The target is the glucose-specific phosphotransferase enzyme IIA component from Bacillota.

Target sequence: MFSFFKKKEAPVEENKTPVLTAYLSGKVIPIDEVKDEVFSSKALGDGLGIEPEGNVIVAPCAGTVSALMEGSKHAVGLTLSNGAEILIHEGIDTVNMEGEGFKYFVKEGQKVNAGDKLLQFDSEKIKAHGYETTCIFVVTNGDEYPDMKLHTGMDAVQGETVIAEF

Starting binder sequence: MEKKRKFIEKIREFAEILGIVIKIILRRLKRSGDDEEALEKDIERLKKIADVLFEKIEEEIERERDD

This is the structural model for those sequences.
Amino acid sequence: MFSFFKKKEAPVEENKTPVLTAYLSGKVIPIDEVKDEVFSSKALGDGLGIEPEGNVIVAPCAGTVSALMEGSKHAVGLTLSNGAEILIHEGIDTVNMEGEGFKYFVKEGQKVNAGDKLLQFDSEKIKAHGYETTCIFVVTNGDEYPDMKLHTGMDAVQGETVIAEF
Amino acid sequence: MEKKRKFIEKIREFAEILGIVIKIILRRLKRSGDDEEALEKDIERLKKIADVLFEKIEEEIERERDD
């Protein structure tokens, strides 16, 4: 491994069973408590929500950015090393803010490590529009991962608290 | 007016969700090339998502009619 010089894209955090840490600090709720029926019905896959105590979303583990919404900037998709496709969606109905109060730190195709900044949002602007700030996490191909476990009901510390295990 | 605005906002949210899923599928297709099995799985997921979204749209239309 030399090098610390340089690239480190160590290709090898290939943990076939990645462990995901919280992308935000805050209360972690089960997906069926999210106030949006499409998410709470698990139409997009199983997941959870975090009621945020901060304004910057970080990567819950290493992965590659698979999707961004260039106009509304409120959601980010990651592909994990085990092939899982995760989607982190800030707020409810927040597409209707047309990007107001949102900022990306990443581009599509970018490799990220756990803790890297993905997205910043302005929770006061979200609330001023009358929307919920709940940050939703789902695994869109979760049917391929029957051993995945989700941990909810606690207060999470960003980058530290485990929220999901494959 | 308020009901109409809320309904339109919900339709935009549904369209955004579908758009994100399609972006994910297109990226996987570029990486997989002609992997027919992977494409079939992604199309089936897209179909299930679309069915749920249309069901929720129909429910929202019913709610607007009753209120």

Every structure and every verdict on binding here comes from computation, not from experiment.

Relative to the starting design, I24E/K41L/K56E/R63Q is predicted to make a poorer binder. The complex can no longer be modelled reliably, so only the old contacts offer clues. I24, in the binder's first helix, rests against the target's E85, and K56, in the second, lies against the target's E37. Glutamates at these positions would each face a like charge, a plausible source of trouble. K41 and R63 only graze the target. The starting design is retained.

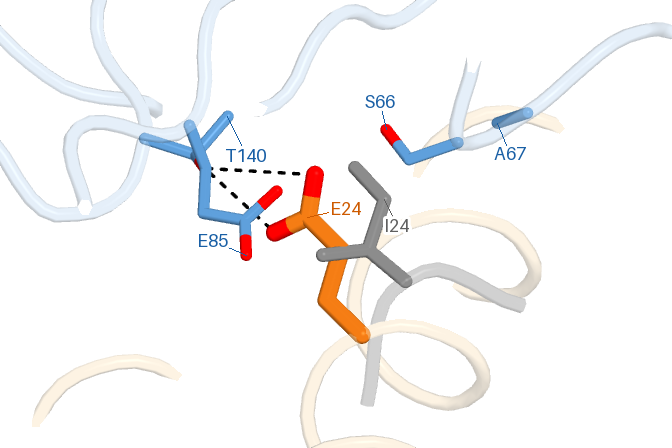
I24E near the target's S66, A67, E85 and T140, with the old side chain gray, the new one orange and target residues blue. Dashes in these pictures mark polar contacts in a single prediction; the description keeps to bonds found in a majority of the models.

With R27F/K56I/E60Q, binding is expected to increase over the starting design. The binder's R27 touches S66 on a target strand, while F27 covers both S66 and T64. I56 keeps the contact with the target's E37 and adds V38, and position 60 stays clear of the interface. Broader nonpolar contact at 27 and 56 may outweigh the loss of a salt bridge from the binder's R31 to the target's E85. All three mutations are carried forward.

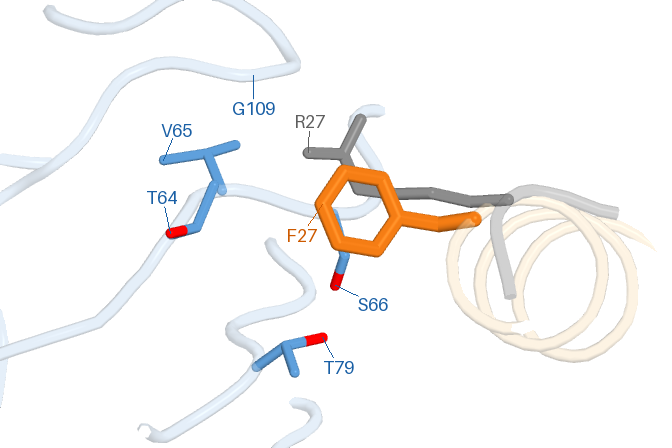
R27F beside the target's T64, V65, S66, T79 and G109.

If E16R/F27Q/R45K were made, binding would probably be severely compromised compared with the best design so far. No dependable arrangement of the two chains emerges. The mutations remove the binder's E16, which hydrogen-bonds to the target's H74 and H89, the new ring at 27, and R45, which forms salt bridges with the target's D143 and E144. Any of these losses could matter, and the design is dropped.

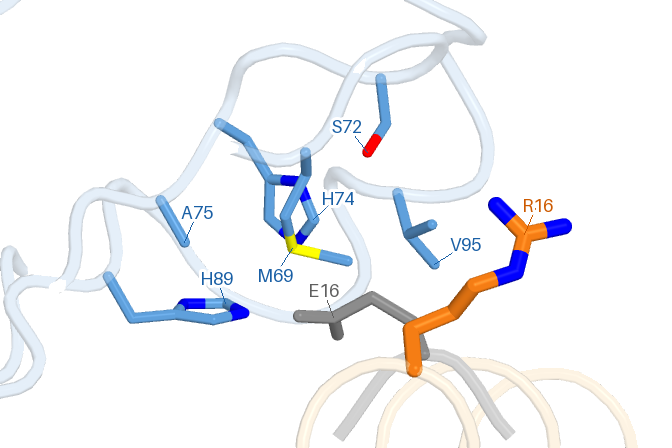
E16R among the target's M69, H74, H89 and V95.

Per the model, E16K/R28Y/I49Y probably lowers affinity sharply, and the binder's placement again becomes uncertain. Lysine at 16 would bring a long, positive side chain up to the target's histidines. Tyrosine at 28 cannot reproduce the salt bridge with the target's E85, and tyrosine at 49 puts a large ring where isoleucine meets the target's L44. Their separate effects are unknown, and none is kept.

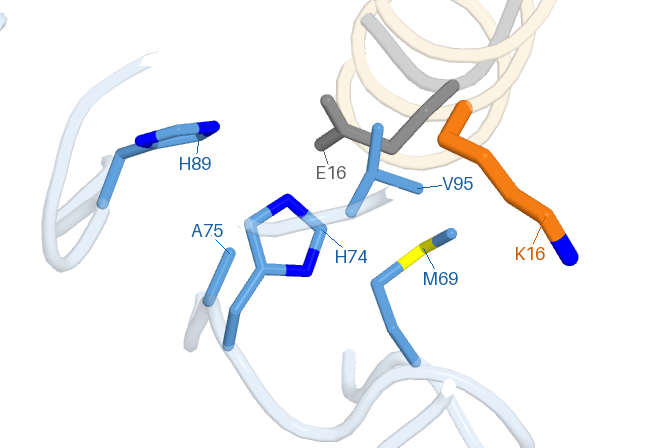
E16K near the target's M69, H74, A75, H89 and V95.

In silico, I17E should lower affinity relative to the best design so far. The binder's I17 sits in the first helix against a hydrophobic patch formed by the target's V38, F39 and L44. Glutamate reaches the same residues, but brings a charge into nonpolar surroundings and close to the target's D36. The cost of shedding water and the repulsion between acids are likely explanations. Isoleucine stays.

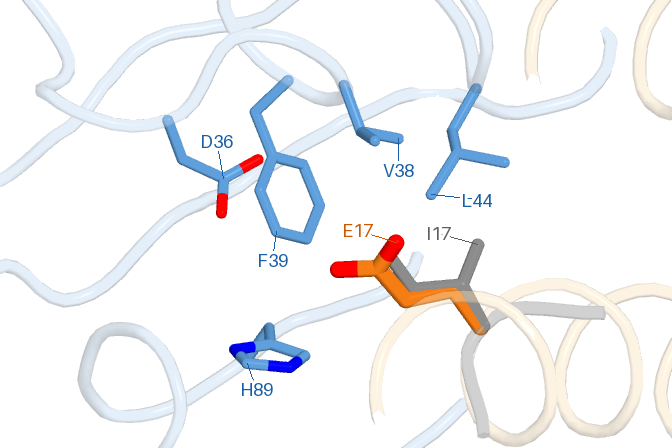
I17E with the target's D36, V38, F39, L44 and H89.

For K10N/K23R/R28Y/R45K, predicted binding deteriorates greatly, with no credible model of the complex. All four original residues form salt bridges with target acids: K10 with D36 and D93, K23 with E108, R28 with E85, and R45 with D143 and E144. Two replacements remove the charge and two alter its reach and shape. The result suggests that these pairings matter as a group, and all four residues are left as they were.

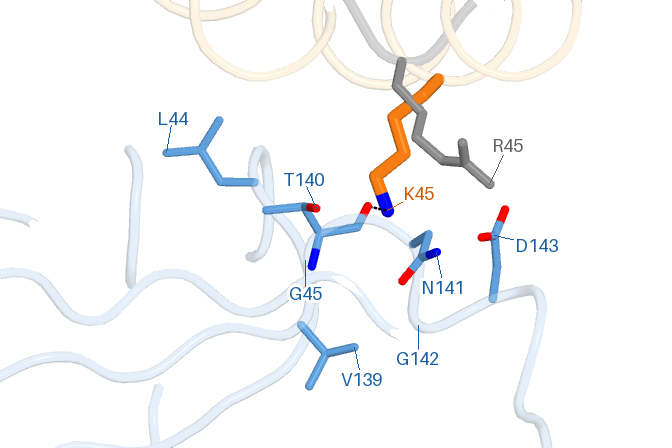
R45K beside the target's T140, N141, G142 and D143.

Relative to the best design so far, I17W makes a weaker binder in the prediction. Tryptophan touches the target's V38, F39 and L44, as isoleucine does, so its extra bulk finds no new partner. As with I17E, the binder's I20 loses touch with the target's A75, which hints that either replacement shifts how the helix sits. The patch appears to prefer a side chain that is both nonpolar and moderate in size, and I17 is retained.

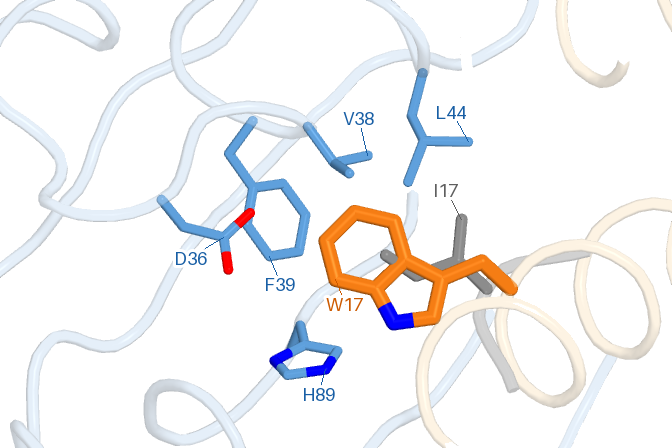
I17W with the target's V38, F39, L44 and H89.

Once E16T is introduced, binding is expected to increase over the best design so far. The binder gives up its hydrogen bonds to the target's H74 and H89, and the short threonine nestles against the target's M69 and V95. Hydrogen bonds need not be a net gain when a charged group must leave water to make them. A small, neutral residue may simply suit this site better, which would also fit the poor showing of the designs carrying arginine or lysine here. T16 is carried forward.

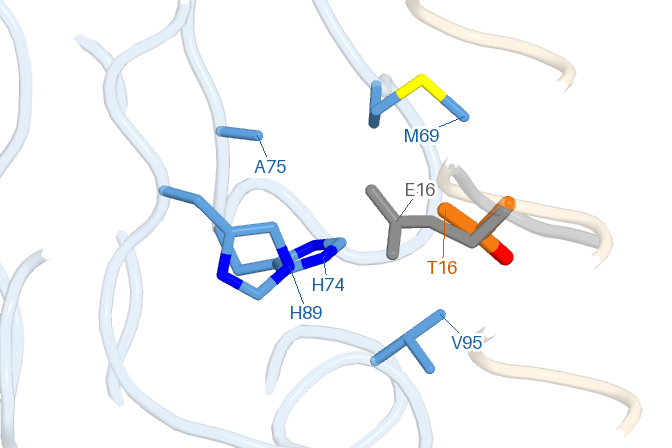
E16T among the target's M69, H74, H89 and V95.

If E13S/I20L/R31Q/E59R were made, binding would probably improve further. The binder's E13 lies close to the target's acidic D36 and D93, whereas serine removes that repulsion and hydrogen-bonds to D93 and N96. On the second helix, E59R turns a like-charge encounter with the target's E37 into a salt bridge. L20 keeps contact with the target's M69, A75 and L87 but leaves A67, and position 31 has no lasting partner before or after. Better charge matching is an attractive explanation, though no mutation is tested alone. This becomes the best design so far.

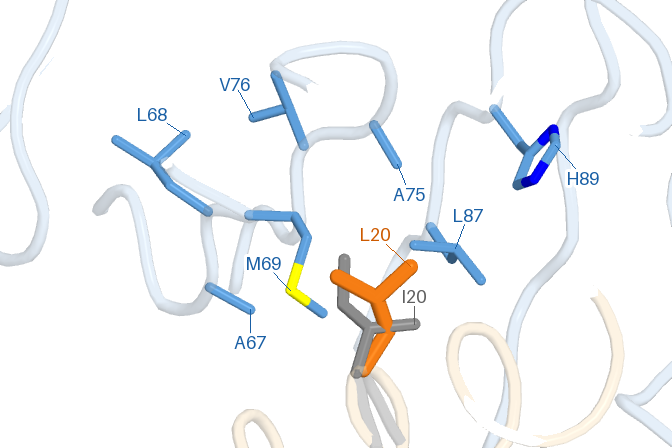
I20L near the target's A67, M69, A75 and L87.

Per the model, G19Q/K23M/V52K probably lowers affinity. The binder's K23 touches the target's A67, donates a hydrogen bond to the backbone of L68 and pairs with E108. Methionine has a similar length but no charged tip, and keeps only the A67 contact. Q19 gains the target's M69, and K52 meets the target's A43 as valine does. The lost polar interactions at 23 are the most evident suspect, and the mutations are discarded.

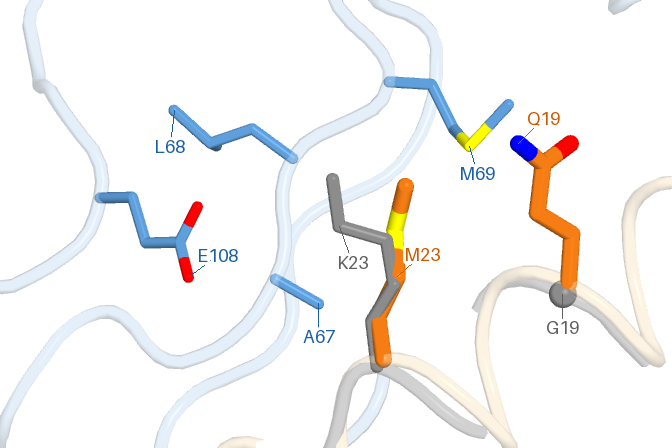
K23M and G19Q beside the target's A67, L68, M69 and E108.

In silico, I25A should lower affinity, although neither residue at this first-helix position holds a contact with the target. Elsewhere, the binder's I24 loses the target's G77, while its E9 and I17 gain the target's Y131 and V38. These shifts do not explain the result. Isoleucine may help support the binder's own fold, and it is kept.

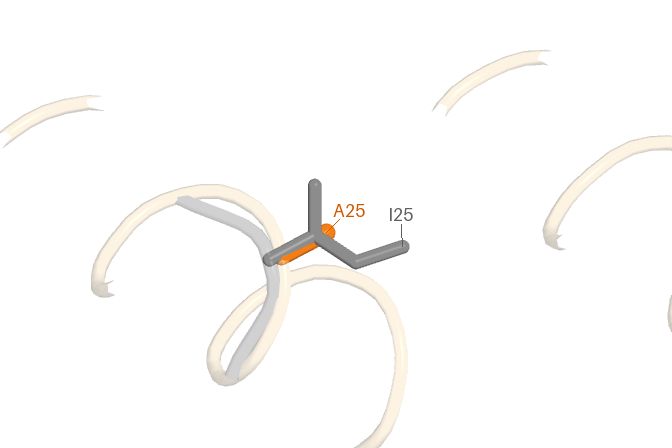
I25A, with no target residue close enough to be drawn.

With F14A/E40R/V52R, predicted binding holds about steady against the best design so far. Alanine at 14 gives up the contact with the target's V38. Arginine at 52 still touches the target's A43 and adds hydrogen bonds to the backbone of S41 and K42, while position 40 remains away from the interface. Gains and losses may cancel, or each may be small. The design is not adopted.

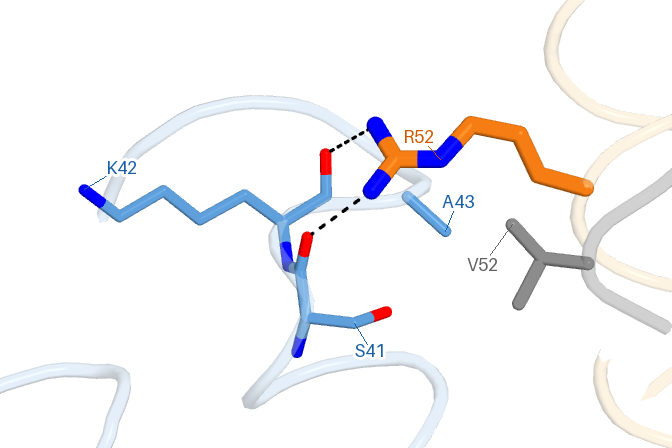
V52R beside the target's S41, K42 and A43.

Relative to the best design so far, F27W/I49L/L53I is predicted to make a better binder. W27 preserves the ring's contacts with the target's T64, S66 and G109 and adds a hydrogen bond to T79, something an indole NH can offer and phenylalanine cannot. On the second helix, L49 spans the target's A43 and L44, where isoleucine meets only L44, while I53 largely withdraws from the target's V38. The added contacts at 27 and 49 plausibly outweigh that retreat. All three mutations are carried forward.

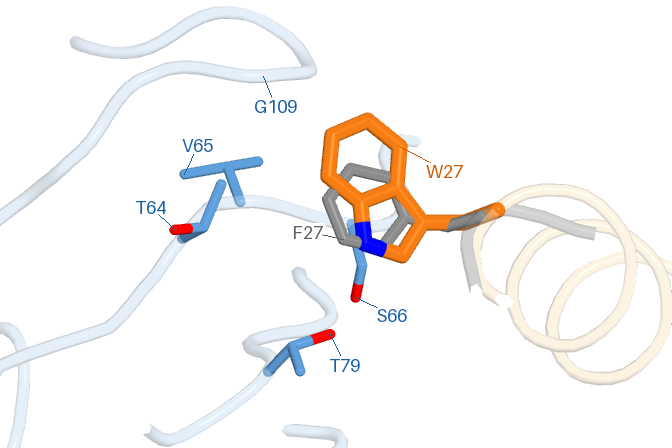
F27W with the target's T64, V65, S66, T79 and G109.

Once R12G/K23Y/R28Y/L49K is applied, binding is expected to fall steeply, and the model cannot settle on a complex. The binder loses the residues that pair with the target's E98, E108 and E85. Lysine at 49 would also bring charge to the target's nonpolar A43 and L44, and glycine at 12 could loosen the first helix. Every design containing R28Y has fared very poorly, but always with other mutations present. This one is set aside.

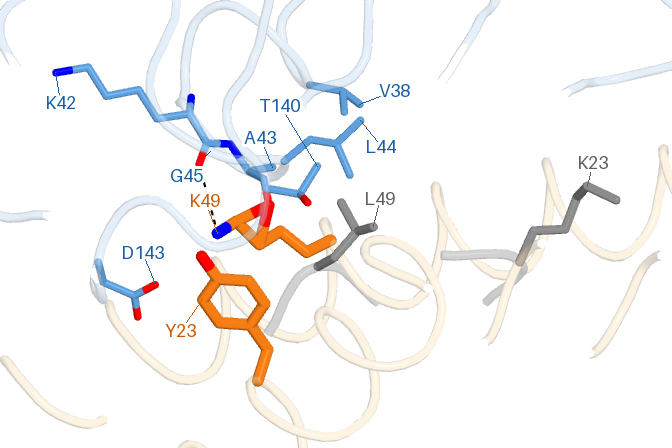
L49K and K23Y, with the target's V38, A43, L44, T140 and D143 drawn.

If L49F/I53T/R59G were made, binding would probably be compromised. F49 reaches the target's V38 in addition to A43 and L44, and T53 also meets V38. Glycine at 59, however, removes the salt bridge with the target's E37 and tends to destabilize a helix. On the first helix, L20 slips from the target's A75 toward A67 and L68. The new contacts apparently do not repay these changes, and the best design so far stands.

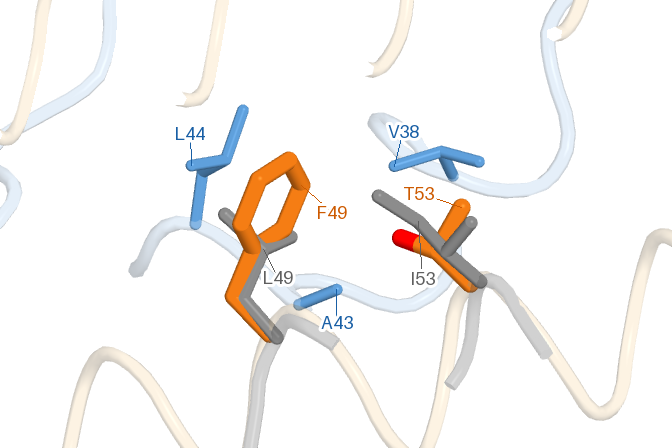
L49F and I53T against the target's V38, A43 and L44.

Per the model, A15I/I17A/E40R probably lowers affinity. Binder positions 15 and 40 have no persistent target contact in either form, which points to 17. There isoleucine lies against the target's F39 and L44, while alanine only brushes L44. Together with the glutamate and tryptophan results, this suggests that the site needs filling without charge or excess bulk. The mutations are not kept.

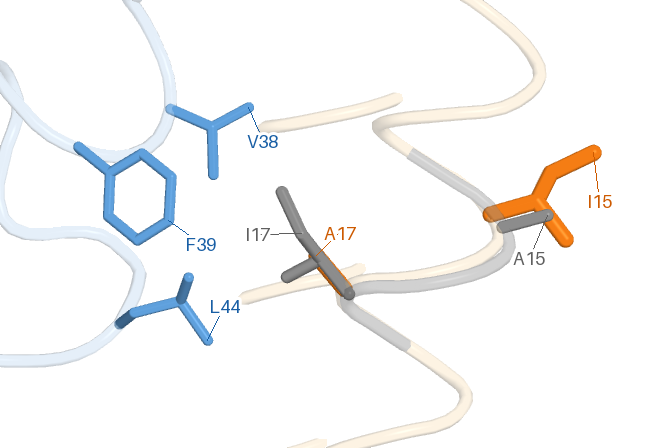
I17A and A15I, with the target's V38, F39 and L44.

In silico, E9D/L49M/I56L should lower affinity substantially. The shorter D9 retains its contact and backbone hydrogen bond with the target's N96 but loses the hydrogen bond to Y131. M49 keeps the target's L44 and trades A43 for T140, and L56 touches the target's E37 and V38 just as isoleucine does. The binder's R59 also loses its salt bridge with E37. These modest changes do not readily account for so large a drop. The design is dropped.

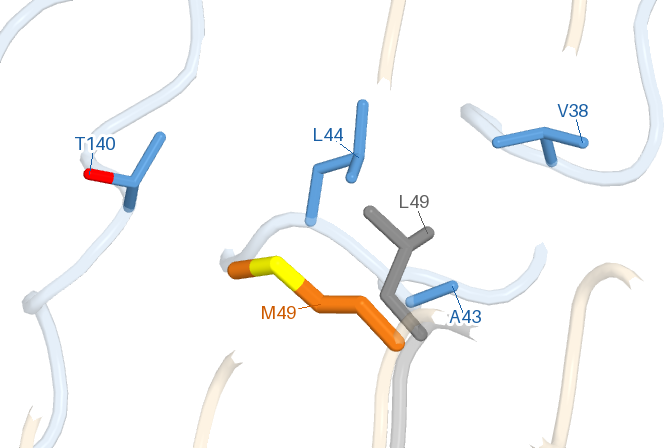
L49M near the target's V38, A43, L44 and T140.

For S13A/F14L/V52P, predicted binding deteriorates greatly against the best design so far. Without a hydroxyl, A13 cannot make serine's hydrogen bonds to the target's D93 and N96. L14 hardly reaches the target's V38, and P52 hardly reaches A43. Proline may also distort the second helix, consistent with the binder's I56 losing V38. Since an earlier design holds level without the ring at 14, the serine loss and the proline are the likelier causes. None of the three is kept.

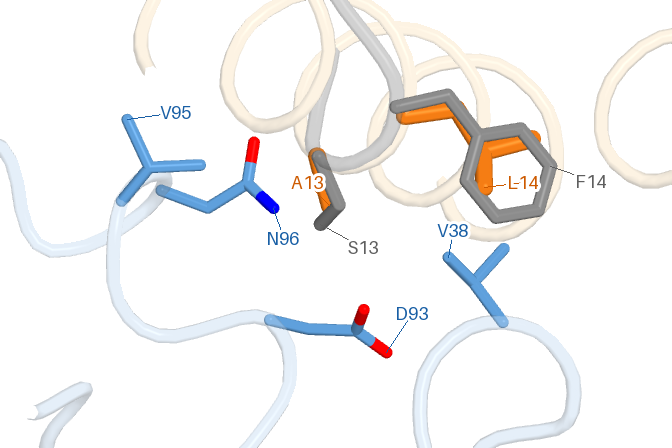
S13A and F14L with the target's V38, D93, V95 and N96.

The best design overall is therefore the one reached with F27W/I49L/L53I. It differs from the start by E13S/E16T/I20L/R27W/R31Q/I49L/L53I/K56I/E59R/E60Q, and is predicted to bind far better, with a confidently modelled interface.

Final binder sequence: MEKKRKFIEKIRSFATILGLVIKIILWRLKQSGDDEEALEKDIERLKKLADVIFEIIERQIERERDD

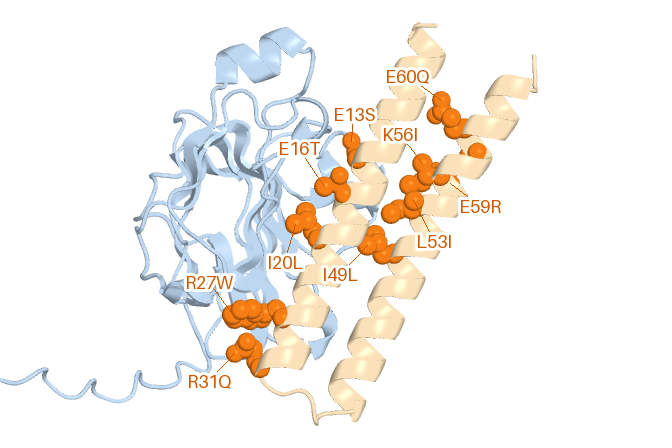
The final complex, with the target pale blue, the binder pale orange and the side chains that differ from the start as orange spheres.

Against this target, the predictions favor a closely fitted, largely nonpolar center. On the binder's first helix, that means a small neutral threonine at 16 against the target's M69 and V95, isoleucine at 17 against F39 and L44, leucine at 20 against M69, A75 and L87, and tryptophan at 27 over T64 and S66, bonded to T79. The second helix contributes leucine at 49 against the target's A43 and L44, and isoleucine at 56 against E37 and V38. Of these, only the preferences at 16 and 17 rest on single mutations.

Around that center the target is acidic, and the predictions favor basic residues facing it: the binder's K10 toward D36 and D93, R12 toward E98, K23 toward E108, R28 toward E85, R45 toward D143 and E144, and R59 toward E37. Serine at 13 supplies neutral hydrogen bonds to the target's D93 and N96. The predictions argue against acids facing the target's acids, long charged residues at 16, charge or a poor size match at 17, and stripping away the salt bridges. They also counsel caution with glycine or proline in the helices, and with trimming a residue such as I25 merely because it lies outside the interface.